# Reading a nanobody interface, one variant at a time

The starting design is a nanobody that lies with its long CDR3 loop across the strands and neighboring helices of its target, a DUF4440 domain-containing protein from Sphingomonas. Nothing here has been tested in an assay: the structures and all changes in binding are computed.

Target sequence: MSLALLLGALVALSPADTEQAKVLATIDAAFAGITARDSAAIAAQLRVTGTATVIMEKPDGTRTVRNVPLAAWAEASPGTEHYEERMIAPEVRVEGEMASVWGPYTFAIDGTVRHCGFQHFDLVREAGQWKIQNVTWSVRTAGCPPK

Starting nanobody: DVQLVESGGGLVQAGGSLRLSCAASGFTVSSYKMYWGRQAPGKGREWVSGIDYGKGNTAYASSVKGRFTISRDNAKNTLYLQMNNLKPEDTALYYCVKPEDPYDYRVVSIWVFAYWGQGTQVTVSS

Co-folded model of the target and the binder:
Amino acid sequence: MSLALLLGALVALSPADTEQAKVLATIDAAFAGITARDSAAIAAQLRVTGTATVIMEKPDGTRTVRNVPLAAWAEASPGTEHYEERMIAPEVRVEGEMASVWGPYTFAIDGTVRHCGFQHFDLVREAGQWKIQNVTWSVRTAGCPPK
Amino acid sequence: DVQLVESGGGLVQAGGSLRLSCAASGFTVSSYKMYWGRQAPGKGREWVSGIDYGKGNTAYASSVKGRFTISRDNAKNTLYLQMNNLKPEDTALYYCVKPEDPYDYRVVSIWVFAYWGQGTQVTVSS
Repeated sequence: MSLALLLGALVALSPADTEQAKVLATIDAAFAGITARDSAAIAAQLRVTGTATVIMEKPDGTRTVRNVPLAAWAEASPGTEHYEERMIAPEVRVEGEMASVWGPYTFAIDGTVRHCGFQHFDLVREAGQWKIQNVTWSVRTAGCPPK
Repeated sequence: DVQLVESGGGLVQAGGSLRLSCAASGFTVSSYKMYWGRQAPGKGREWVSGIDYGKGNTAYASSVKGRFTISRDNAKNTLYLQMNNLKPEDTALYYCVKPEDPYDYRVVSIWVFAYWGQGTQVTVSS
């Protein structure tokens, strides 16, 4: 029995399911830019007027909140470490030209998860392309899942 | 008290060389990833070079690779940038940069959680 016979009951994706995949592709492209240390590749996924908001949970138990222009999120530094950012089973919502993505994330350096938390993206579709409007995330260094 | 004092900037003709220094106090330079950044008039800031703690692996922005060399002298607690074959495009205010935490690896941008010196001006005439 060939594999082709097993695919005969395929159901077409809805237009909303297609747009959810595009939203996730924008986020994945930004993460690929982080891995490549390519500021232009990251910035291509962002709106120029966006913001980045980080909540740092430091090892001593203090918390800080900082807001910066989204362009700061796109800034890459010289380095040789391998970075890898991933979201785990994120929830995606799309309505017209707006989207949100919510879920846990990990950040690995040279194959070891070094920080984690939860991440939220606001996105806007502009000229047929989904772009990140805002990113908000928490950061902790303890209790992170393994890679 | 973290302090970073950059020096060695100046006016130089294209093709010339300069060596920048960053005298650091309040921390041990070799315990952190240290960086040089720069900002040209009317432009955003730009990463130039980085040196890792420990063995001191180095990395460079493509615009300066092969021309600039980052190094440090652990006994003097000082970071250096040797700049050769300078171009007018290298004209900028140059900063040394220390991350707040040794483990602060790409949280937002290490610029957000970093100490900067006042900078030293490099001007390259054509």

Numbering runs sequentially along each chain, without an antibody scheme. The binder's CDR3 meets hydrophobic target residues such as Val54, Phe107 and Trp137, while its Tyr35, Trp47 and Ala59 rest on the target loop around Pro78. Each variant makes substitutions in the baseline, the best nanobody so far, and is compared with it.

## 1. Lys33Tyr + Trp111Phe + Phe113Lys

In CDR1, Lys33 forms a salt bridge with target Glu81. In CDR3, Trp111 grazes target Glu75, and Phe113 packs against target Val54 and Arg66. What happens when all three change?

Result: Predicted affinity falls sharply, and no reliable pose emerges. Losing the salt bridge may hurt, as may placing lysine near the target's positive Arg66.

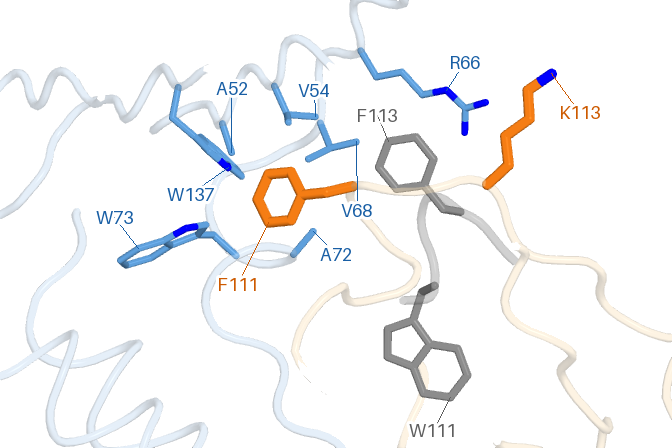
Phe113Lys and Trp111Phe, overlaid on the earlier pose near target Val54, Arg66 and Trp73, with old side chains gray, new ones orange and target residues blue. Only one of the repeated predictions is pictured each time, with dashes for its possible hydrogen bonds; only those that persist from model to model count as bonds in the text.

## 2. Lys33Leu + Tyr35Pro + Ser109Gly

Besides the Lys33 salt bridge, this variant alters Tyr35, which lies on target Ser77 and Pro78, and CDR3's Ser109, which hydrogen-bonds to target Glu75. How do less polar replacements fare?

Result: Predicted binding is much weaker, with the binder's placement uncertain. Leucine cannot pair with glutamate, and proline may distort the binder's strand.

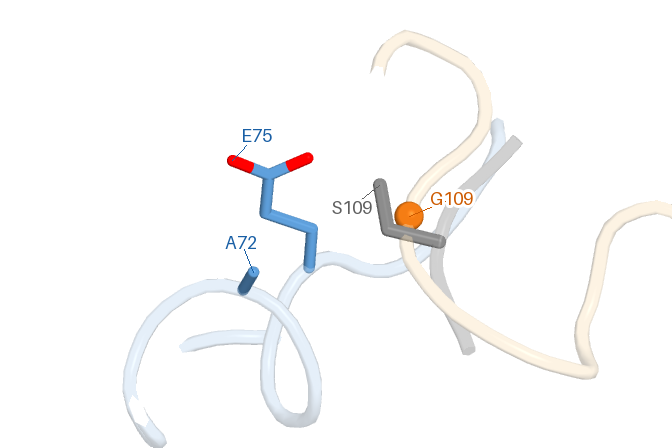
Ser109Gly beside target Ala72 and Glu75.

## 3. Glu100Ile + Tyr105Leu + Val112Ala

Within CDR3, Glu100 forms salt bridges with target Lys58 and Arg66, Tyr105 touches target Arg114, and Val112 packs on target Val68. Do aliphatic replacements suit these sites?

Result: The set is computed to be unfavorable and yields no dependable pose. Removing the acid that faces two basic residues is a plausible cause.

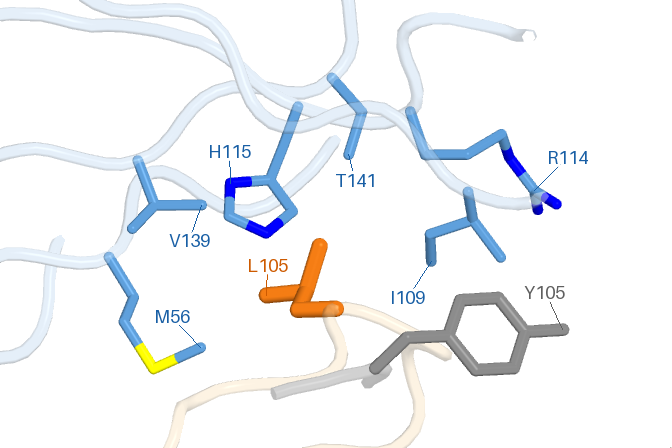
Tyr105Leu near target Arg114, His115 and Val139.

## 4. Val107Ile + Ser109Ala

CDR3's Val107 sits against target Val54, Met56 and Val139, while Ser109 touches target Ala72 and Glu75. What follows from adding a carbon and removing a hydroxyl?

Result: Predicted affinity is essentially unchanged, so the baseline stays. The pose shifts, taking Ile107 to target Glu75, Ala76 and Ser77, while Ala109 has no lasting contact. Gains and losses may cancel.

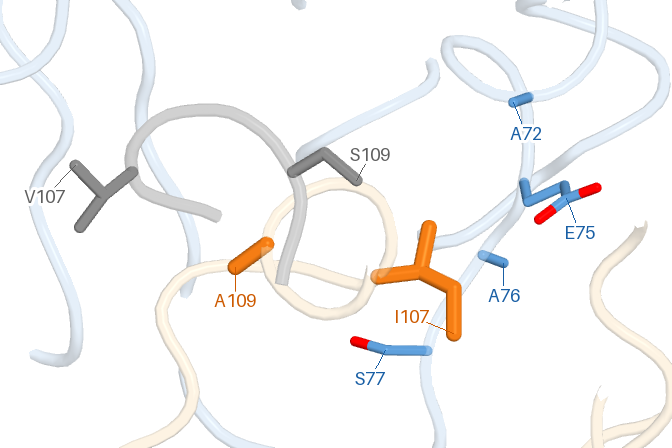
Val107Ile and Ser109Ala near target Glu75, Ala76 and Ser77, with the old binder overlaid on the new pose.

## 5. Gly50Asp + Arg106Ala

Gly50 in CDR2 brushes target Pro78. Arg106 in CDR3 packs against target Ile34, Tyr83 and Phe107 and hydrogen-bonds to the target's Trp73 backbone. What does adding one charge and removing another do?

Result: The pair is predicted to diminish binding. In a shifted pose, Asp50 grazes target Gly79, and Ala106 only skims target Ser77, Tyr83 and Phe107. Alanine probably lacks the reach for arginine's job, though Asp50 may contribute.

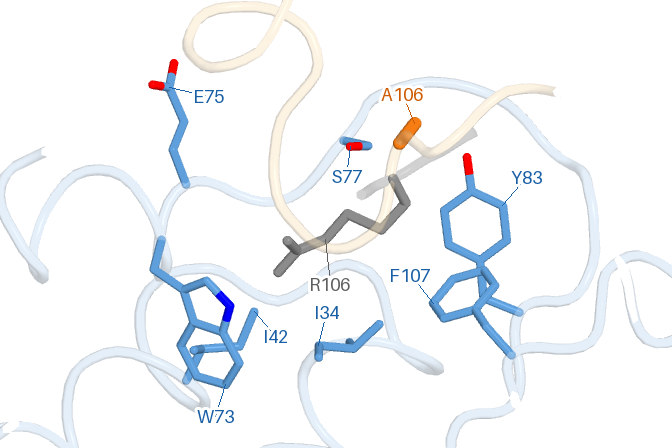
Arg106Ala among target Ile34, Trp73, Tyr83 and Phe107.

## 6. Lys33Arg + Ser109Gly + Phe113Arg

Lys33 pairs with target Glu81, Ser109 bonds to target Glu75, and Phe113 covers target Val54 and Arg66. How does the interface take two arginines and a glycine?

Result: Predicted affinity falls, and the pose is unresolved. Position 33 stays positive, so suspicion leans toward the lost hydroxyl or the charge replacing the ring at 113.

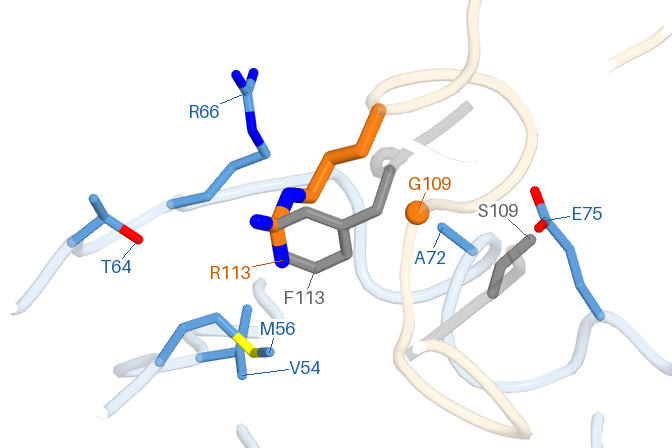
Phe113Arg and Ser109Gly near target Val54, Arg66 and Glu75.

## 7. Tyr35Gly + Trp111Gln

Tyr35 rests on target Ser77 and Pro78, whereas Trp111 makes only glancing contact with target Glu75. How much do these rings matter?

Result: Removing both is computed to be strongly unfavorable, leaving no trustworthy pose. Glycine offers the target's proline no side chain to pack against, and tryptophan may help shape CDR3.

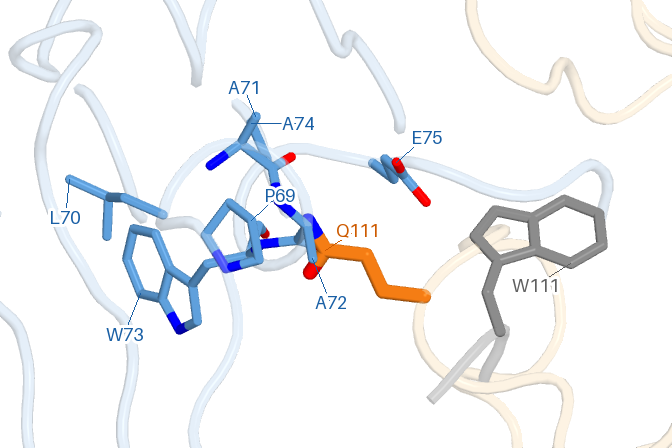
Trp111Gln, overlaid on the earlier pose near target Ala72, Trp73 and Glu75.

## 8. Lys33Tyr + Pro102Asp + Val107Ala

Lys33 holds its salt bridge to target Glu81, CDR3's Pro102 has no persistent contact, and Val107 touches target Val54, Met56 and Val139. Where does this combination lead?

Result: Predicted affinity falls steeply, without a credible pose. The missing salt bridge is again a suspect, but the three effects cannot be separated.

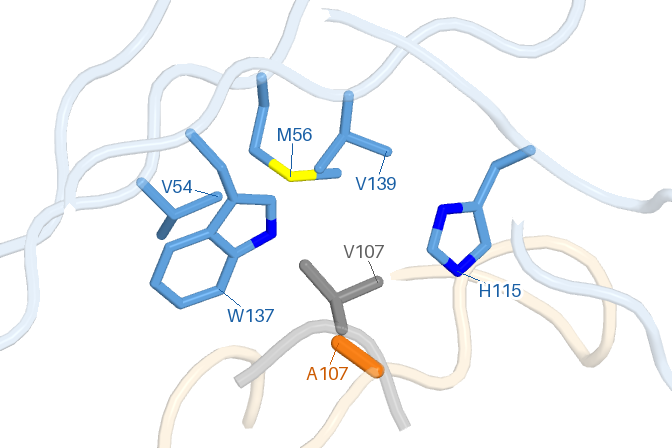
Val107Ala near target Val54, Met56 and Val139.

## 9. Lys33Tyr + Tyr35His + Ser109His

These binder positions contact the target at Glu81, Pro78 and Glu75, respectively. Are polar rings a match for them?

Result: Predicted binding is weaker, and the model settles on no clear pose. Every variant replacing Lys33 has lost ground, though always with other substitutions present.

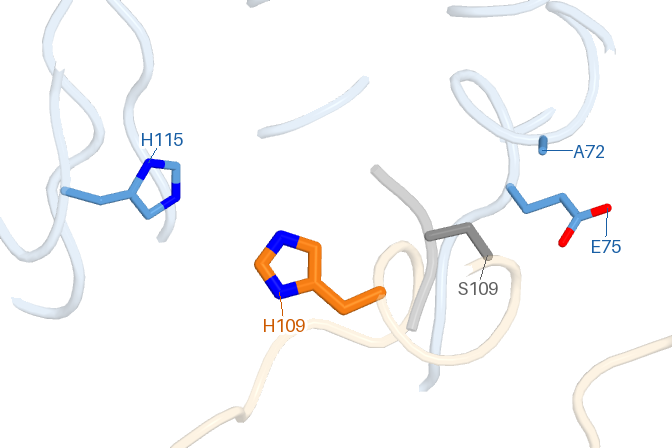
Ser109His, overlaid on the earlier pose near target Ala72 and Glu75.

## 10. Val107Ala + Ser109Thr

Val107 still packs on target Val54, Met56 and Val139, and Ser109 bonds to target Glu75. What if the first shrinks and the second gains a methyl?

Result: Predicted affinity rises sharply, and this variant becomes the baseline. Ala107 moves to target Glu75, Ala76 and Ser77, while Thr109 grazes target Met56 and Trp137. The binder's Asp104 gains hydrogen bonds to target Tyr83 and His115. CDR3 appears to reseat itself, perhaps with better polar pairing. Ile107 reached the same residues in variant 4 without a gain, so that move alone seems insufficient.

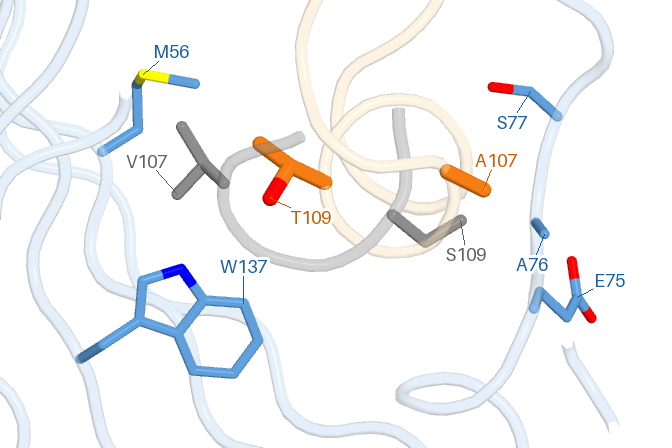
Val107Ala and Ser109Thr near target Met56, Ser77 and Trp137, with the old binder overlaid on the new pose.

## 11. Asp101Thr + Asp104Pro + Tyr105Arg

In CDR3, Asp101 has no regular partner. Asp104 bonds to target Tyr83 and, through its backbone, His115, but lies near the like-charged target Glu81. Tyr105 now packs on target Met56, His115 and Val139. What does a more positive loop do?

Result: The change is predicted to diminish binding. Pro104 touches target Glu81 and Ile109 but makes neither hydrogen bond, and Arg105 keeps only Met56 of its packing partners. Proline lacks both a carboxylate and a backbone NH, and these losses probably outweigh any relief from repulsion.

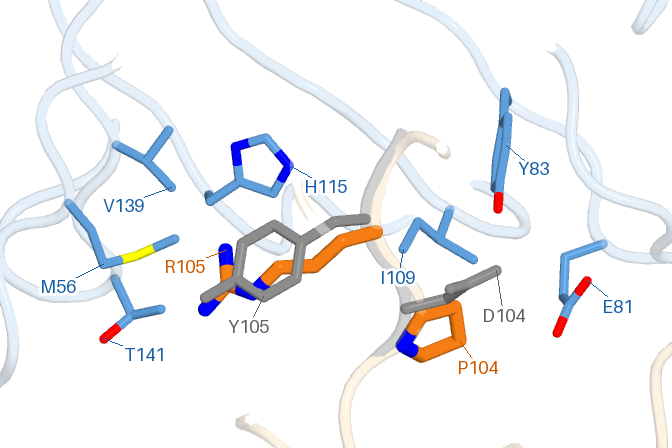
Tyr105Arg and Asp104Pro near target Met56, Tyr83 and His115.

## 12. Tyr103Asn

CDR3's Tyr103 leans on target Arg114. How does a small amide compare with the ring?

Result: Predicted binding is stronger, and the substitution is kept. Asn103 just brushes target Thr141, while the binder's Asp104 gains packing on target Ile109 and its Trp47 on target Ala76. The smaller residue may let its neighbors settle closer.

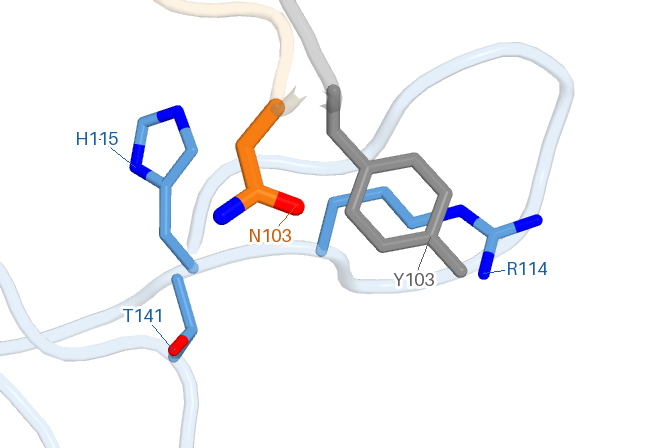
Tyr103Asn near target Arg114, His115 and Thr141.

## 13. Asn57Thr + Pro102Asp + Ile110Ala

Neither Asn57 in CDR2 nor Pro102 and Ile110 in CDR3 touch the target consistently. Do such positions make a difference?

Result: The trio is predicted to boost binding and is carried forward. Thr57 hydrogen-bonds to the target's Gly79 backbone, while Asp102 and Ala110 remain without steady partners. The binder's Lys33 and Asp52 gain contacts around target Pro78, although its Trp47 loses some. A closer fit to this loop may explain the gain.

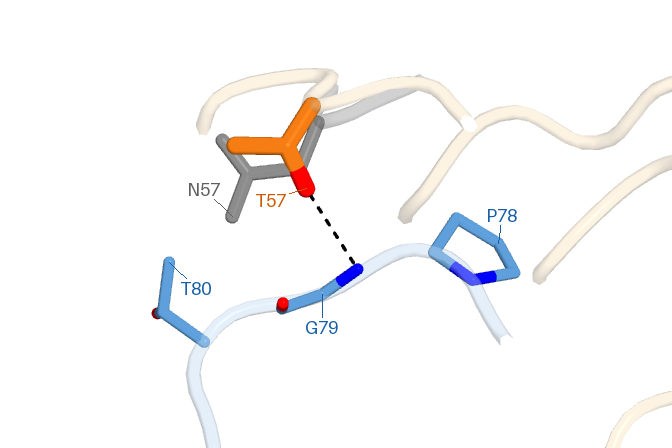
Asn57Thr near target Pro78, Gly79 and Thr80, with the old binder overlaid on the new pose.

## 14. Thr57Met

Thr57 bonds to the backbone of target Gly79. What does a longer, nonpolar side chain do here?

Result: Predicted affinity falls. Met57 packs on target Gly79 and Thr80, but the hydrogen bond disappears. This lone substitution suggests that the backbone here is better served by a hydroxyl than by bulk.

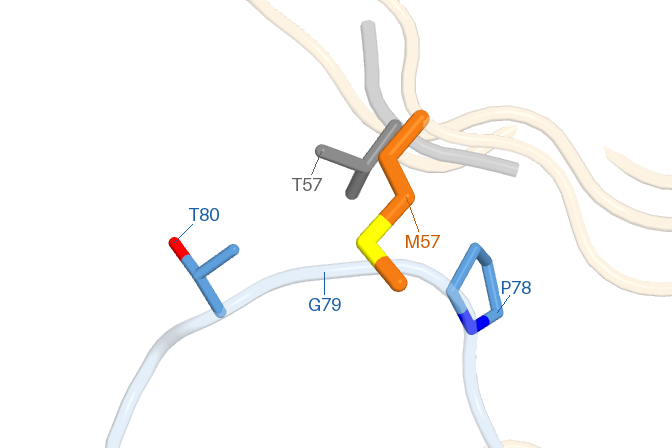
Thr57Met beside target Pro78, Gly79 and Thr80.

## 15. Val29Phe + Lys55Gly + Thr57Ser

Val29 in CDR1 and Lys55 in CDR2 have no stable target contacts, while Thr57 bonds to target Gly79. How does resizing all three turn out?

Result: The combination is computed to be favorable and becomes the baseline. Ser57 keeps the hydrogen bond and also packs on target Gly79, and the binder's Lys33 adds a bond to target Tyr83. Phe29 and Gly55 stay out of regular contact, so any part they play is unexplained.

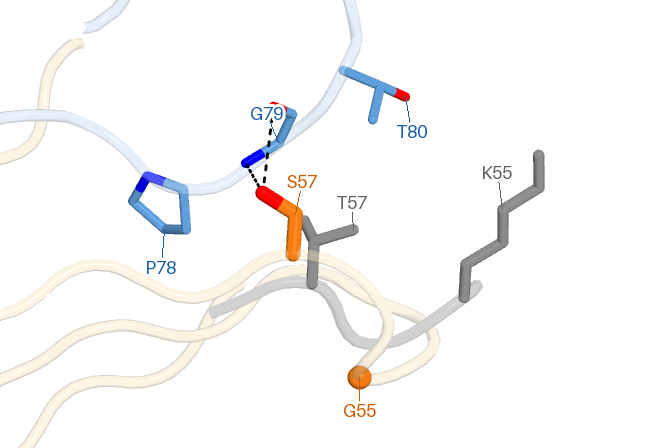
Thr57Ser and Lys55Gly near target Pro78, Gly79 and Thr80.

## 16. Arg106Trp + Ala107His

Arg106 packs on target Ile34, Trp73 and Phe107 and bonds to the Trp73 backbone. Ala107 rests on target Ser77, hydrogen-bonding through its own backbone. How do two rings fit?

Result: Predicted binding is far weaker. Trp106 moves to target Val54, Met56 and Trp137. His107 takes over target Ile34 and Phe107, bonds to target Trp73 and Glu85, and leaves Ser77. Despite plentiful contacts, the rings probably force CDR3 into a poorer arrangement.

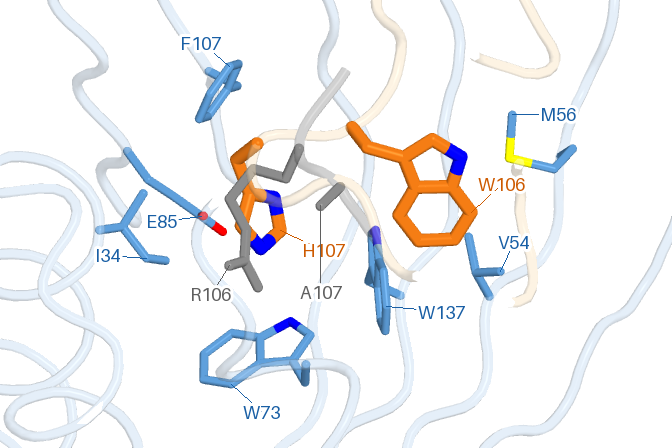
Arg106Trp and Ala107His among target Ile34, Trp73, Phe107 and Trp137.

## 17. Tyr53Phe + Ala59Phe

In CDR2, Tyr53 lightly touches target Glu81, and Ala59 sits against target Ala76 and Pro78. What does phenylalanine bring to each?

Result: Predicted affinity falls heavily, and no convincing pose remains. A ring at 59 may crowd the target loop, though the lost hydroxyl at 53 could also matter.

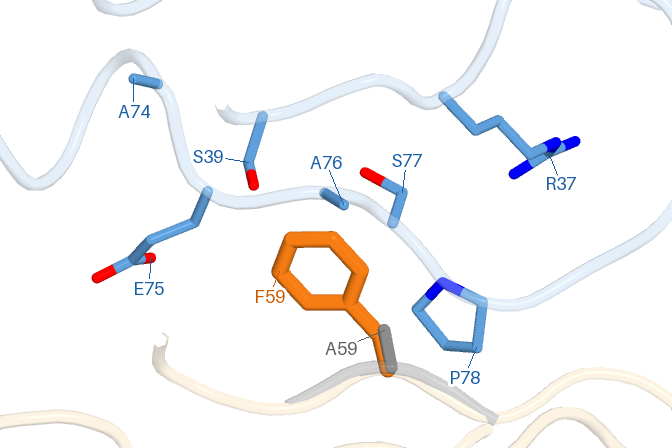
Ala59Phe, overlaid on the earlier pose near target Ala76, Ser77 and Pro78.

## The final design

Variant 15 is the best overall, with a confidently modelled interface and far stronger predicted binding than the start. It carries Val29Phe + Lys55Gly + Asn57Ser + Pro102Asp + Tyr103Asn + Val107Ala + Ser109Thr + Ile110Ala.

Final nanobody: DVQLVESGGGLVQAGGSLRLSCAASGFTFSSYKMYWGRQAPGKGREWVSGIDYGGGSTAYASSVKGRFTISRDNAKNTLYLQMNNLKPEDTALYYCVKPEDDNDYRAVTAWVFAYWGQGTQVTVSS

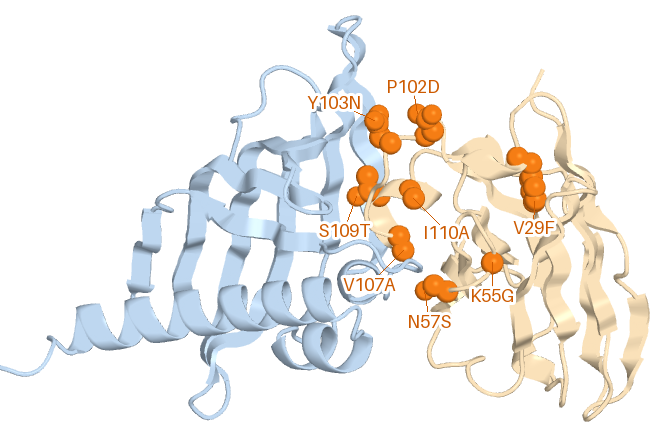
The whole final complex, with the target pale blue, the binder pale orange and side chains that differ from the start as orange spheres.

## What this target wants

The predictions favor a CDR3 that combines packing with well-placed polar groups. The binder's long, basic Arg106 reaches target Ile34, Trp73 and Phe107, while its Asp104 hydrogen-bonds to target Tyr83 and His115. Its aromatic Tyr105, Trp111 and Phe113 cover target Met56, Val68 and Val54, respectively, and its Val108 meets target Trp137. Alanine at binder position 107 paired with threonine at 109 suits this arrangement, as does asparagine at 103.

Along the target loop around Pro78, the predictions favor a small hydroxyl-bearing residue at binder position 57, alanine at 59 and tyrosine at 35. They also favor keeping the binder's Lys33 opposite target Glu81 and its Glu100 opposite target Lys58.

The predictions argue against bulk at binder positions 57 and 59, rings at 106 and 107 together, proline at 104, positive charge at 113 and loss of either salt bridge. Only positions 57 and 103 were changed alone, so the other preferences are inferred from combined substitutions and modelled contacts.